The target is a BON domain-containing protein from Actinoplanes rishiriensis.

Target sequence: MTPFTSGSPGEPDRGFAASPTPADVDLAVHAAHCLVEALAGDTYEIAVQAQNGVVVLEGVVASDRARTFAHRVVWAVPAVRDVSNRLVVA

Starting nanobody, numbered sequentially like the target: EVQLVESGGGLVQAGGSLRLSCVASGITSTLPNMAWYRQPPGNERDWVATIIGNVLIYADSVKGRFTVSRDNAKNTLYLQMNSLEPEDTATYYCWDRDRQIWGQGTLVTVSS

The predicted pose of the binder on its target:
């Protein structure tokens, strides 16, 4: 993804947050499929967001083990550059 | 043959809430991979949210205001829409990712 062409006249000002790209959505979907498989049988609700290879996990899992495992699973997804794990144990 | 039917659309004032339903019929298995899209009048269909199992993905424009949930026993997908804005006016469609089928849509109109 290239939200801005380098050197283009009139590049957007820094006042706007970048919207997710199709690649970001595909990454979030891929991470979601991996999480569903990895956490099969667990109780959870996870929201996934991706931007420029950074995957953010928010929501609830049943244990710290599940929280840690979800992190590792998402890290293994191709094209992931970082994981921000905001999951809460409930 | 699988069919998706949306309902719950209507006219609501800005700041209001609506809950949309998408009922699947003719299936013999669950609907683990579903999404909501919307088509504003005169515009292209825009992605709103996706649910895969119990994992949720939202478009930035609706995050924090819209919530997707599912009742597998009823084969029903829900979209709870809060803090509605006139820009949310659109026909809302549910979509089954695995079967590549669309519902017929339900119109949501948000007045100022």
């Amino acid at each position: 993804m290239t939200p801005f062409t380098s050197g283009s006249p009139g590049e957007p000002d820094r006042g706007f947050a970048a919207s997710p790209t199709p690649a970001d959505v595909d990454l979030a979907v891929h991470a979601a499929h991996c999480l569903v498989e990895a956490l099969a049988g667990d109780t959870y609700e996870i929201a996934v967001q991706a931007q420029n290879g950074v995957v953010v996990l928010e929501g609830v899992v049943a244990s710290d083990r599940a929280r840690t495992f979800a992190h590792r699973v998402v890290w293994a997804v191709p094209a992931v550059r970082d994981v921000s794990n905001r999951l809460v144990v409930a | 043959e699988v069919q998706l039917v949306e309902s719950g659309g209507g006219l609501v004032q800005a700041g209001g809430s609506l809950r949309l339903s998408c009922v699947a019929s003719g299936i013999t298995s669950t609907l683990p991979n579903m999404a909501w899209y919307r088509q504003p009048p005169g515009n292209e269909r825009d992605w709103v949210a996706t649910i895969i199992g119990n994992v949720l993905i939202y478009a930035d424009s609706v995050k924090g205001r819209f919530t997707v949930s599912r009742d597998n026993a009823k084969n029903t997908l829900y979209l709870q829409m809060n803090s509605l804005e006139p820009e949310d006016t659109a026909t809302y469609y549910c979509w089954d990712r695995d079967r590549q089928i669309w519902g017929q849509g339900t119109l949501v109109t948000v007045s100022s």

Everything said here about structure and binding comes from computed predictions, not from measurements.

What happens with p.Ile52Met, in the binder's CDR2? Ile52 rests against Val29, Ala32 and His33 on a target helix.

Prediction: The swap is strongly disfavored by the calculation, which finds no reliable binding arrangement. Methionine is also hydrophobic, so this spot probably needs the compact, branched shape of isoleucine as well.

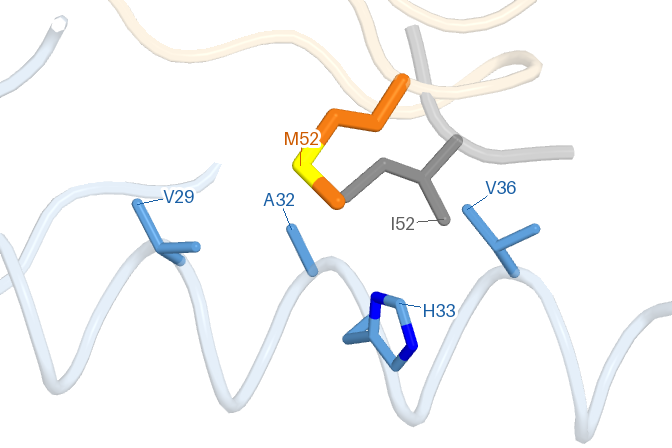
The p.Ile52Met swap beside target Val29, Ala32, His33 and Val36, with the old side chain gray, the new one orange and target residues blue. These views use one predicted model apiece and draw its polar contacts as dashes; the text counts only contacts that most of the models share.

How does p.Ile52Ala/p.Val55His fare? Binder Ile52 covers the helix, while Val55 nestles among target Ala32, Val36, Ile46 and Val48, where helix meets strand.

Prediction: Predicted affinity decreases sharply, and the binder has no dependable placement. Alanine removes hydrophobic surface and histidine brings polar bulk to a nonpolar patch; either could be responsible.

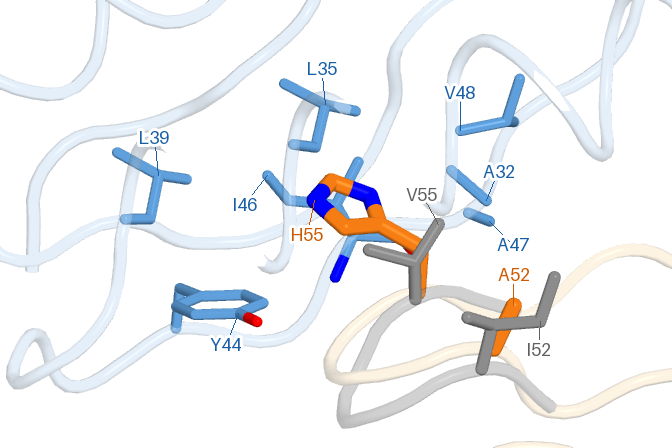
The p.Ile52Ala/p.Val55His variant laid onto the earlier pose, near target Ala32, Leu35, Leu39, Tyr44 and Ile46 to Val48.

What about p.Leu56Val/p.Arg97Trp? Binder Leu56 lies against target Glu45 and Ala47, and its backbone hydrogen-bonds to those of Ile46 and Val48. Arg97, in CDR3, grazes target Val29 and His33.

Prediction: This design brings a predicted loss. Val56 keeps the backbone bonds but not the packing, and Trp97 finds no lasting partner. The binder shifts: its Tyr58 reaches target Ala47, while its Trp47 leaves Val25 and its Ile52 leaves Val29 and Ala32. A looser hold on the helix may explain the loss, but neither swap is isolated.

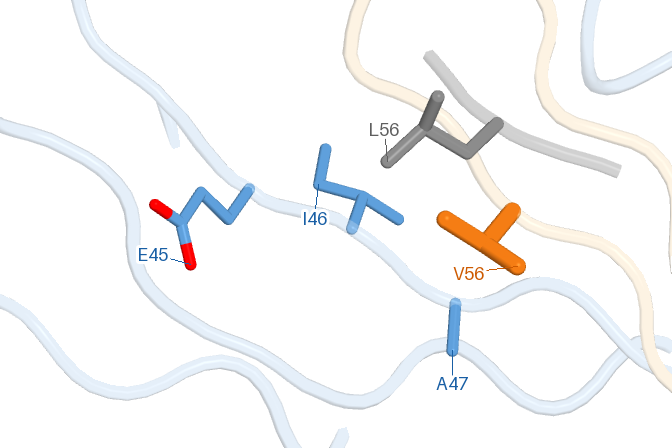
The p.Leu56Val swap beside target Glu45, Ile46 and Ala47.

What does p.Asn54Gly do? Binder Asn54 leans on target Tyr44 and makes a backbone hydrogen bond with Ile46.

Prediction: The predicted loss is large, with no convincing complex. Glycine has no side chain to offer Tyr44, and its flexibility may unsettle the CDR2 backbone.

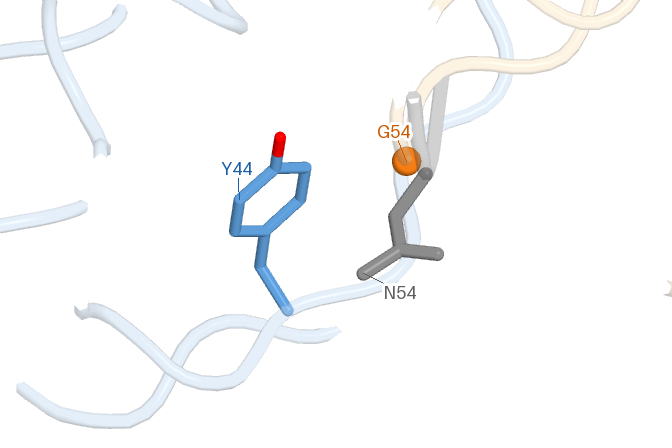
The p.Asn54Gly variant laid onto the earlier pose, beside target Tyr44.

Where does p.Asn33His lead? Binder Asn33, in CDR1, only brushes the target's His33.

Prediction: Predicted affinity increases, and this becomes the working design. The pose adjusts, and the new histidine packs against the target's His33. A ring probably offers that side chain more surface than the small amide does.

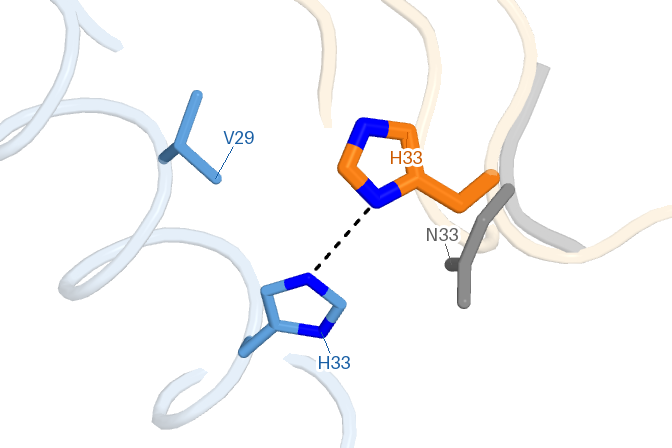
The p.Asn33His swap beside target Val29 and His33.

What follows from p.Val55Asp? In the working design, binder Val55 touches target Ala32, Val36 and Val48.

Prediction: The calculation strongly disfavors it. The binder adopts a different pose, in which Asp55 forms a salt bridge with target Arg72. Burying a charge in the original hydrophobic patch is likely too costly, and the new ion pair does not compensate.

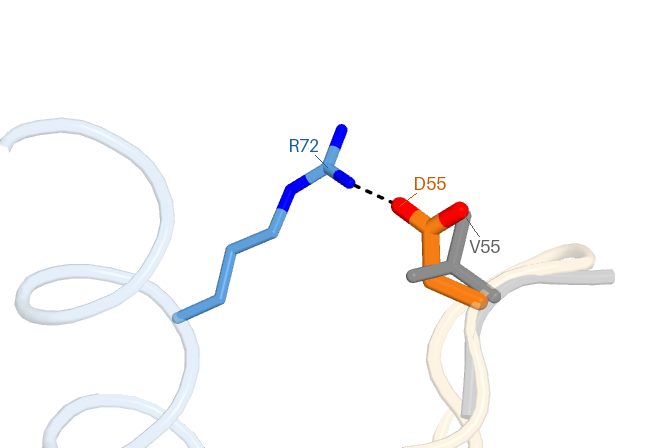
The p.Val55Asp swap beside target Arg72, with the old binder laid onto the new pose.

How does the helix receive p.Ile52His? Binder Ile52 still sits on target Val29, Ala32 and His33.

Prediction: Predicted affinity decreases steeply, and no trustworthy pose emerges. A flat, polar ring seems a poor substitute for an aliphatic side chain on this largely nonpolar surface.

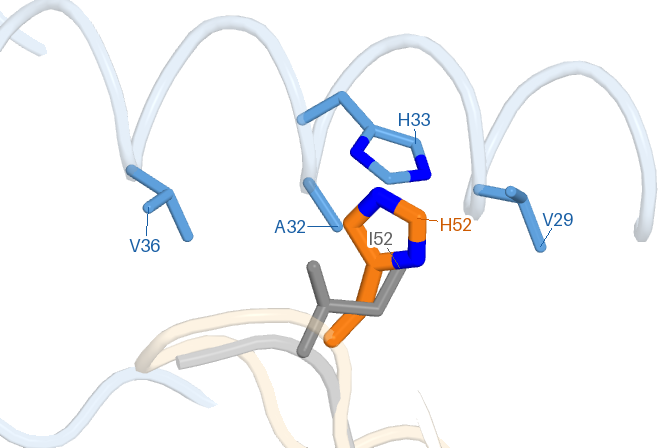
The p.Ile52His variant laid onto the earlier pose, near target Val29, Ala32, His33 and Val36.

What comes of p.Asn54Lys? Binder Asn54 contacts target Tyr44 and bonds to the Ile46 backbone.

Prediction: It is disfavored by the calculation. Lys54 still touches Tyr44 and hydrogen-bonds to the backbone of target Asp42, and binder Val55 also meets Tyr44 as the pose shifts. However, the bond from position 54 to Ile46 disappears, suggesting that asparagine better supports the alignment with the strand.

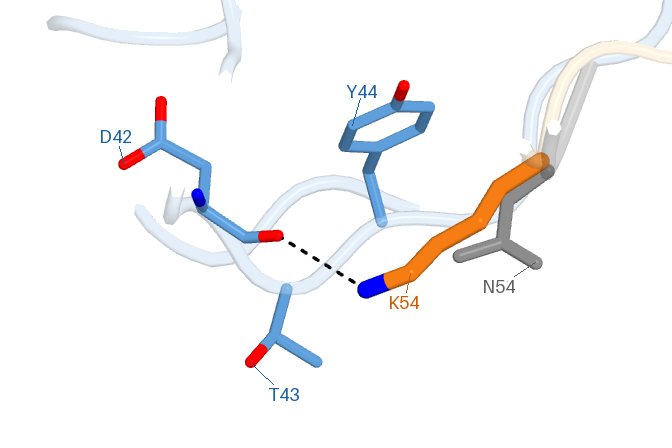
The p.Asn54Lys swap beside target Asp42, Thr43 and Tyr44.

What is the effect of p.Pro32Tyr/p.Arg97Asn? Neither binder residue, Pro32 in CDR1 or Arg97 in CDR3, holds a steady target contact in the working design.

Prediction: The pair yields a predicted gain, and both swaps enter the working design. Tyr32 hydrogen-bonds to target His33 and packs against it and Val36, while Asn97 stays unengaged. With a shift in pose, binder Asp60 meets target Pro20. Tyrosine's ring and hydroxyl plausibly suit this partly polar stretch of helix, though the credit cannot be divided between the swaps.

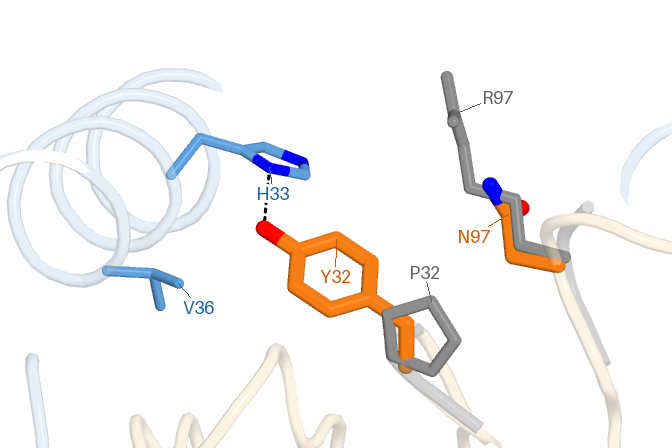
The p.Pro32Tyr/p.Arg97Asn design near target His33 and Val36, with the old binder laid onto the new pose.

What should we expect of p.Val55Thr/p.Leu56Thr? Binder Val55 touches target Ala32, Val36 and Val48; Leu56 touches Glu45 and Ala47 and pairs with the strand backbone.

Prediction: There is a large predicted loss, and the binder cannot be placed reliably. Threonine resembles valine in shape but puts a hydroxyl in the hydrophobic patch, and it also shortens side chain 56. Both changes may contribute.

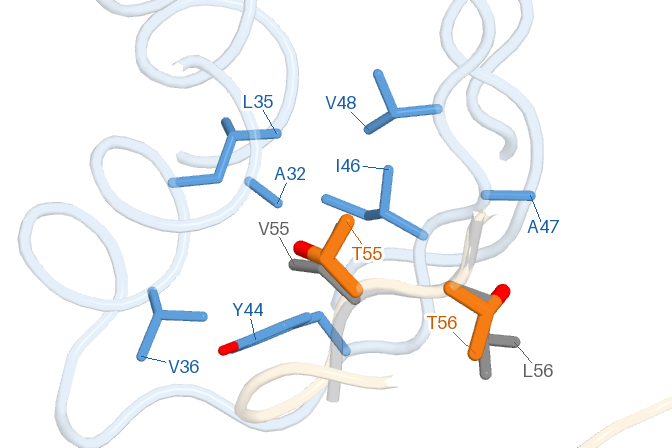
The p.Val55Thr/p.Leu56Thr variant laid onto the earlier pose, near target Ala32, Leu35, Val36, Tyr44 and Ile46 to Val48.

How does p.Leu56Phe/p.Trp95Leu compare? Binder Leu56 lies along the target strand at Ala47 and neighboring Glu45, while Trp95, in CDR3, skims target Pro3.

Prediction: Predicted affinity is essentially unchanged, and the working design stays as it is. Phe56 keeps Glu45 and the backbone bonds but loses Ala47; Leu95 makes no lasting contact. Position 56 appears to have room for a ring, unless the swaps offset each other.

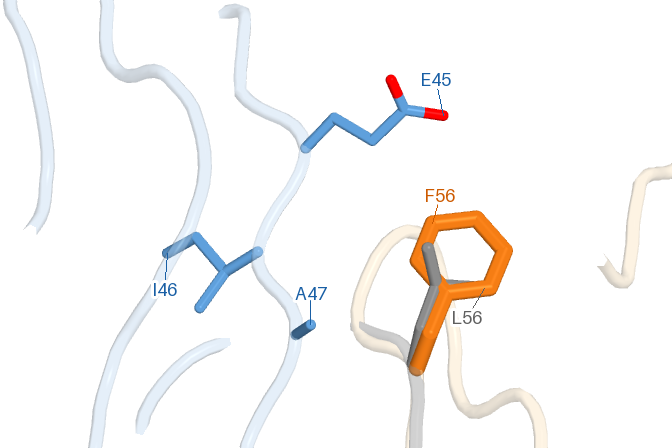
The p.Leu56Phe swap beside target Glu45, Ile46 and Ala47.

And p.Leu56Met alone? Again, binder Leu56 packs against target Glu45 and Ala47 and bonds through its backbone to Ile46 and Val48.

Prediction: The swap is favored by the calculation and joins the working design. Met56 keeps the backbone bonds but loses the packing, so its own contacts do not explain the gain. The pose shifts and binder Val55 reaches target Ile46; perhaps a flexible side chain lets CDR2 settle more snugly.

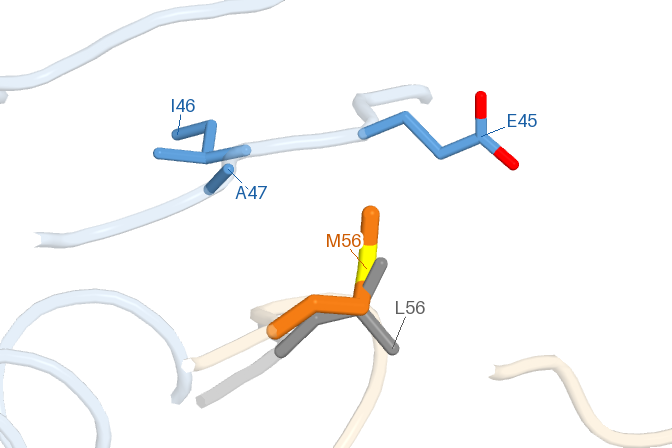
The p.Leu56Met swap beside target Glu45, Ile46 and Ala47.

What if neighbors trade places, as in p.Gly53Asn/p.Asn54Gly? Binder Gly53 is in marginal contact with target Val36, and Asn54 engages Tyr44 and the Ile46 backbone.

Prediction: Predicted affinity decreases greatly. Asn53 packs against Val36 and hydrogen-bonds to Tyr44. Gly54 keeps the backbone bond but loses Tyr44, and the shifted binder's Trp47 parts from target Val25. The result echoes p.Asn54Gly alone, so an asparagine next door apparently cannot stand in.

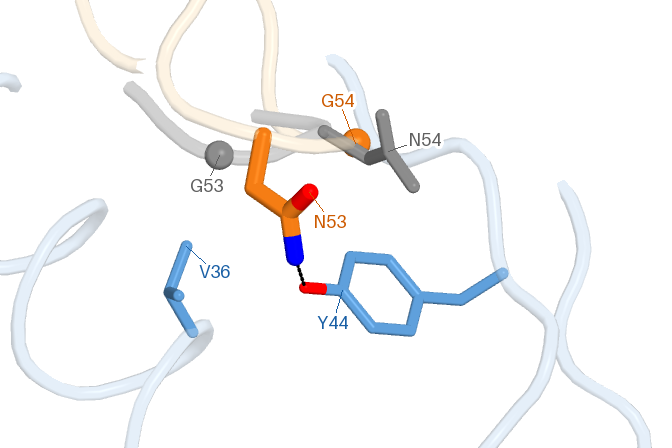
The p.Gly53Asn/p.Asn54Gly swaps beside target Val36 and Tyr44.

What does the calculation make of p.Ile52Tyr? Binder Ile52 continues to cover target Val29, Ala32 and His33.

Prediction: Tyrosine is heavily disfavored, leaving no credible pose. Its ring is probably too bulky here. Together with methionine and histidine, it points to a closely shaped site.

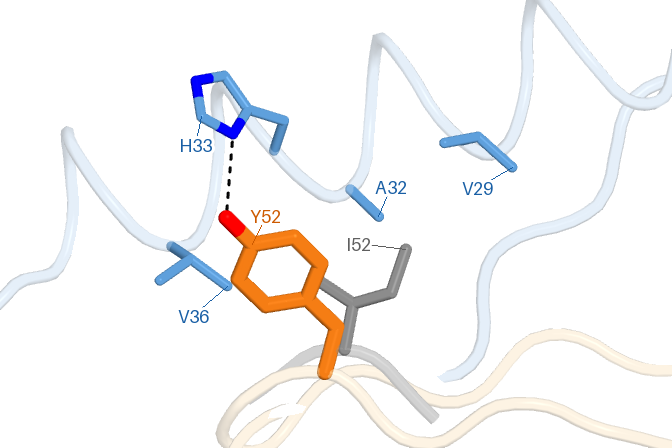
The p.Ile52Tyr variant laid onto the earlier pose, near target Val29, Ala32, His33 and Val36.

How does p.Ile57Met turn out? Binder Ile57, in CDR2, rests on Ala28 and Val29 of the target helix.

Prediction: The result is a predicted loss. Met57 keeps those partners and reaches target Val48, but the pose moves and binder Trp47 loses target Val25. The longer chain may gain its extra contact at the expense of the overall fit.

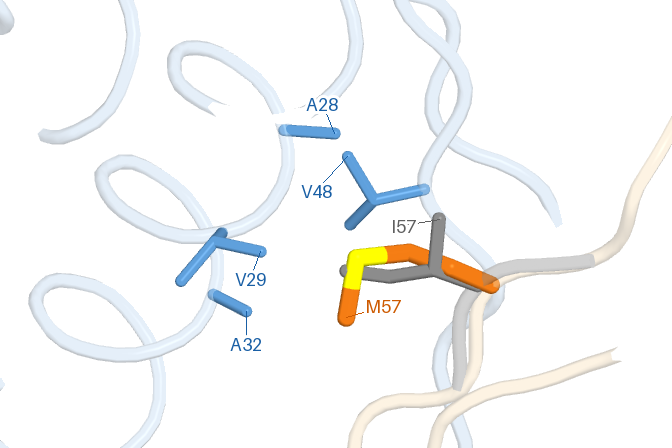
The p.Ile57Met swap beside target Ala28, Val29, Ala32 and Val48.

What happens with p.Met56Thr? Binder Met56 holds target Ile46 and Val48 through backbone hydrogen bonds.

Prediction: Predicted affinity decreases. The bonds survive a shift in pose, so the contacts give no clear reason. Threonine and valine both branch close to the backbone, and every design with either at 56 loses ground, hinting that this shape fits poorly, though only here is such a swap isolated.

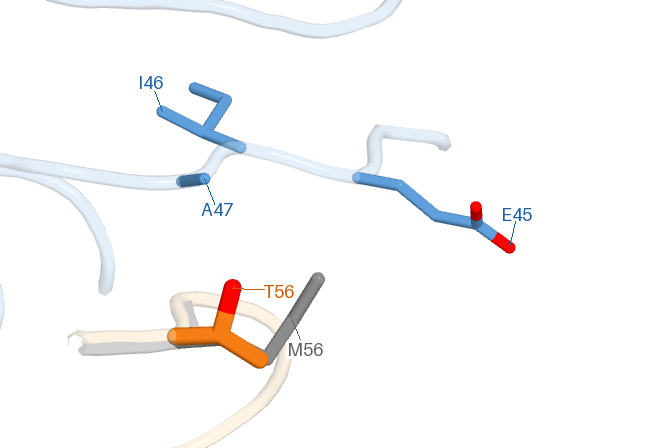
The p.Met56Thr swap beside target Glu45, Ile46 and Ala47.

What about p.Tyr58Ile/p.Trp95His? Binder Tyr58, in CDR2, lightly touches target Ala47, and Trp95 now has no steady partner.

Prediction: The calculation disfavors the pair. Neither new residue holds the target. As the binder shifts, its Val55 gains target Tyr44 and its Met56 gains Ala47, but Asn54 loses the backbone bond to Ile46. Frayed strand pairing may be the cost, though either swap could cause it.

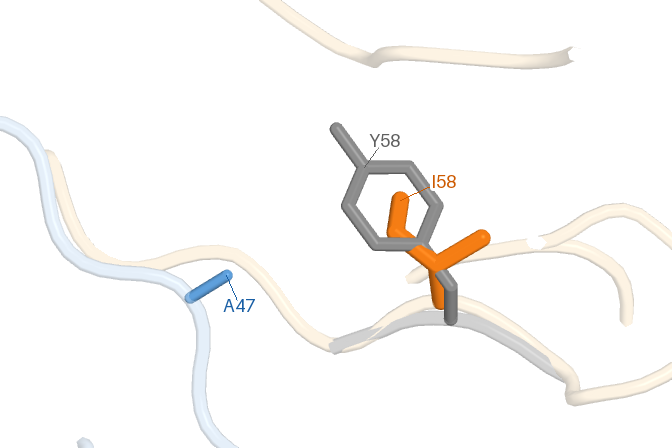
The p.Tyr58Ile swap beside target Ala47.

How does p.Tyr58Lys fare by itself? Binder Tyr58 has only its faint contact with target Ala47.

Prediction: This swap brings a predicted loss. Lys58 grazes target Val48 and Gln49, and the shift again brings binder Val55 to Tyr44 and Met56 to Ala47. Binder Asn54 loses its bond to Ile46, and Trp47 loses Val25. Since both replacements of Tyr58 accompany similar rearrangements, the tyrosine may help position CDR2.

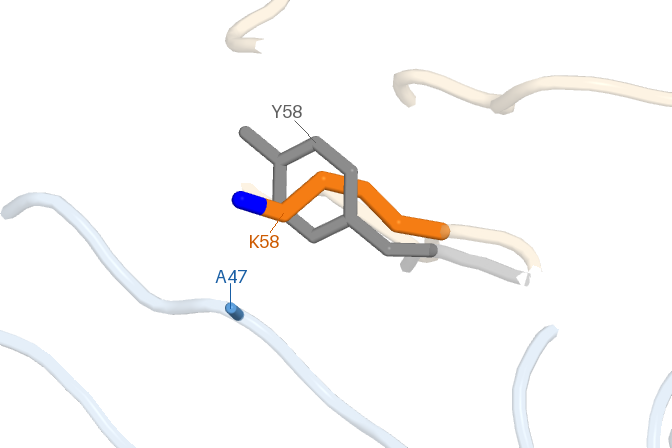
The p.Tyr58Lys swap beside target Ala47.

The best design overall carries p.Pro32Tyr/p.Asn33His/p.Leu56Met/p.Arg97Asn. It shows a large predicted gain over the start, and its interface is modelled with confidence.

Final sequence: EVQLVESGGGLVQAGGSLRLSCVASGITSTLYHMAWYRQPPGNERDWVATIIGNVMIYADSVKGRFTVSRDNAKNTLYLQMNSLEPEDTATYYCWDNDRQIWGQGTLVTVSS

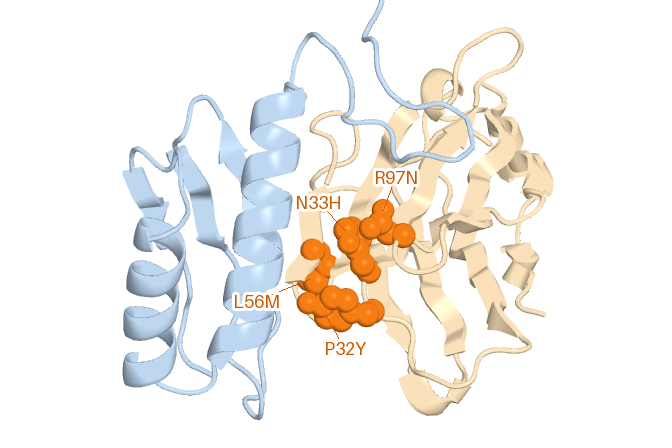
The whole final complex, with the target pale blue, the binder pale orange and side chains that differ from the start as orange spheres.

For this target, the predictions favor a CDR2 that pairs with the strand while laying compact hydrophobic side chains on the helix. Binder Ile52 and Ile57 cover the helix, and Val55 fills the patch among target Ala32, Val36, Ile46 and Val48. Asn54 and Met56 supply the backbone bonds, with long, flexible methionine preferred at 56 and Tyr58 best retained.

In CDR1, the predictions favor rings near target His33: histidine at binder position 33 and, less certainly, tyrosine at 32. The framework completes the modelled interface, with Trp47 on target Val25, Asp60 against Ser19 and Pro20 and hydrogen-bonded to Gln49, and Lys63 in a salt bridge with Glu58, although no swap tests these positions.

The predictions argue against longer or ring-bearing side chains at binder position 52, methionine at 57, glycine or lysine at 54, charge and probably polarity at 55, and short, branched residues at 56. They also weigh against new contacts that come at the price of the strand pairing or the hold on the helix.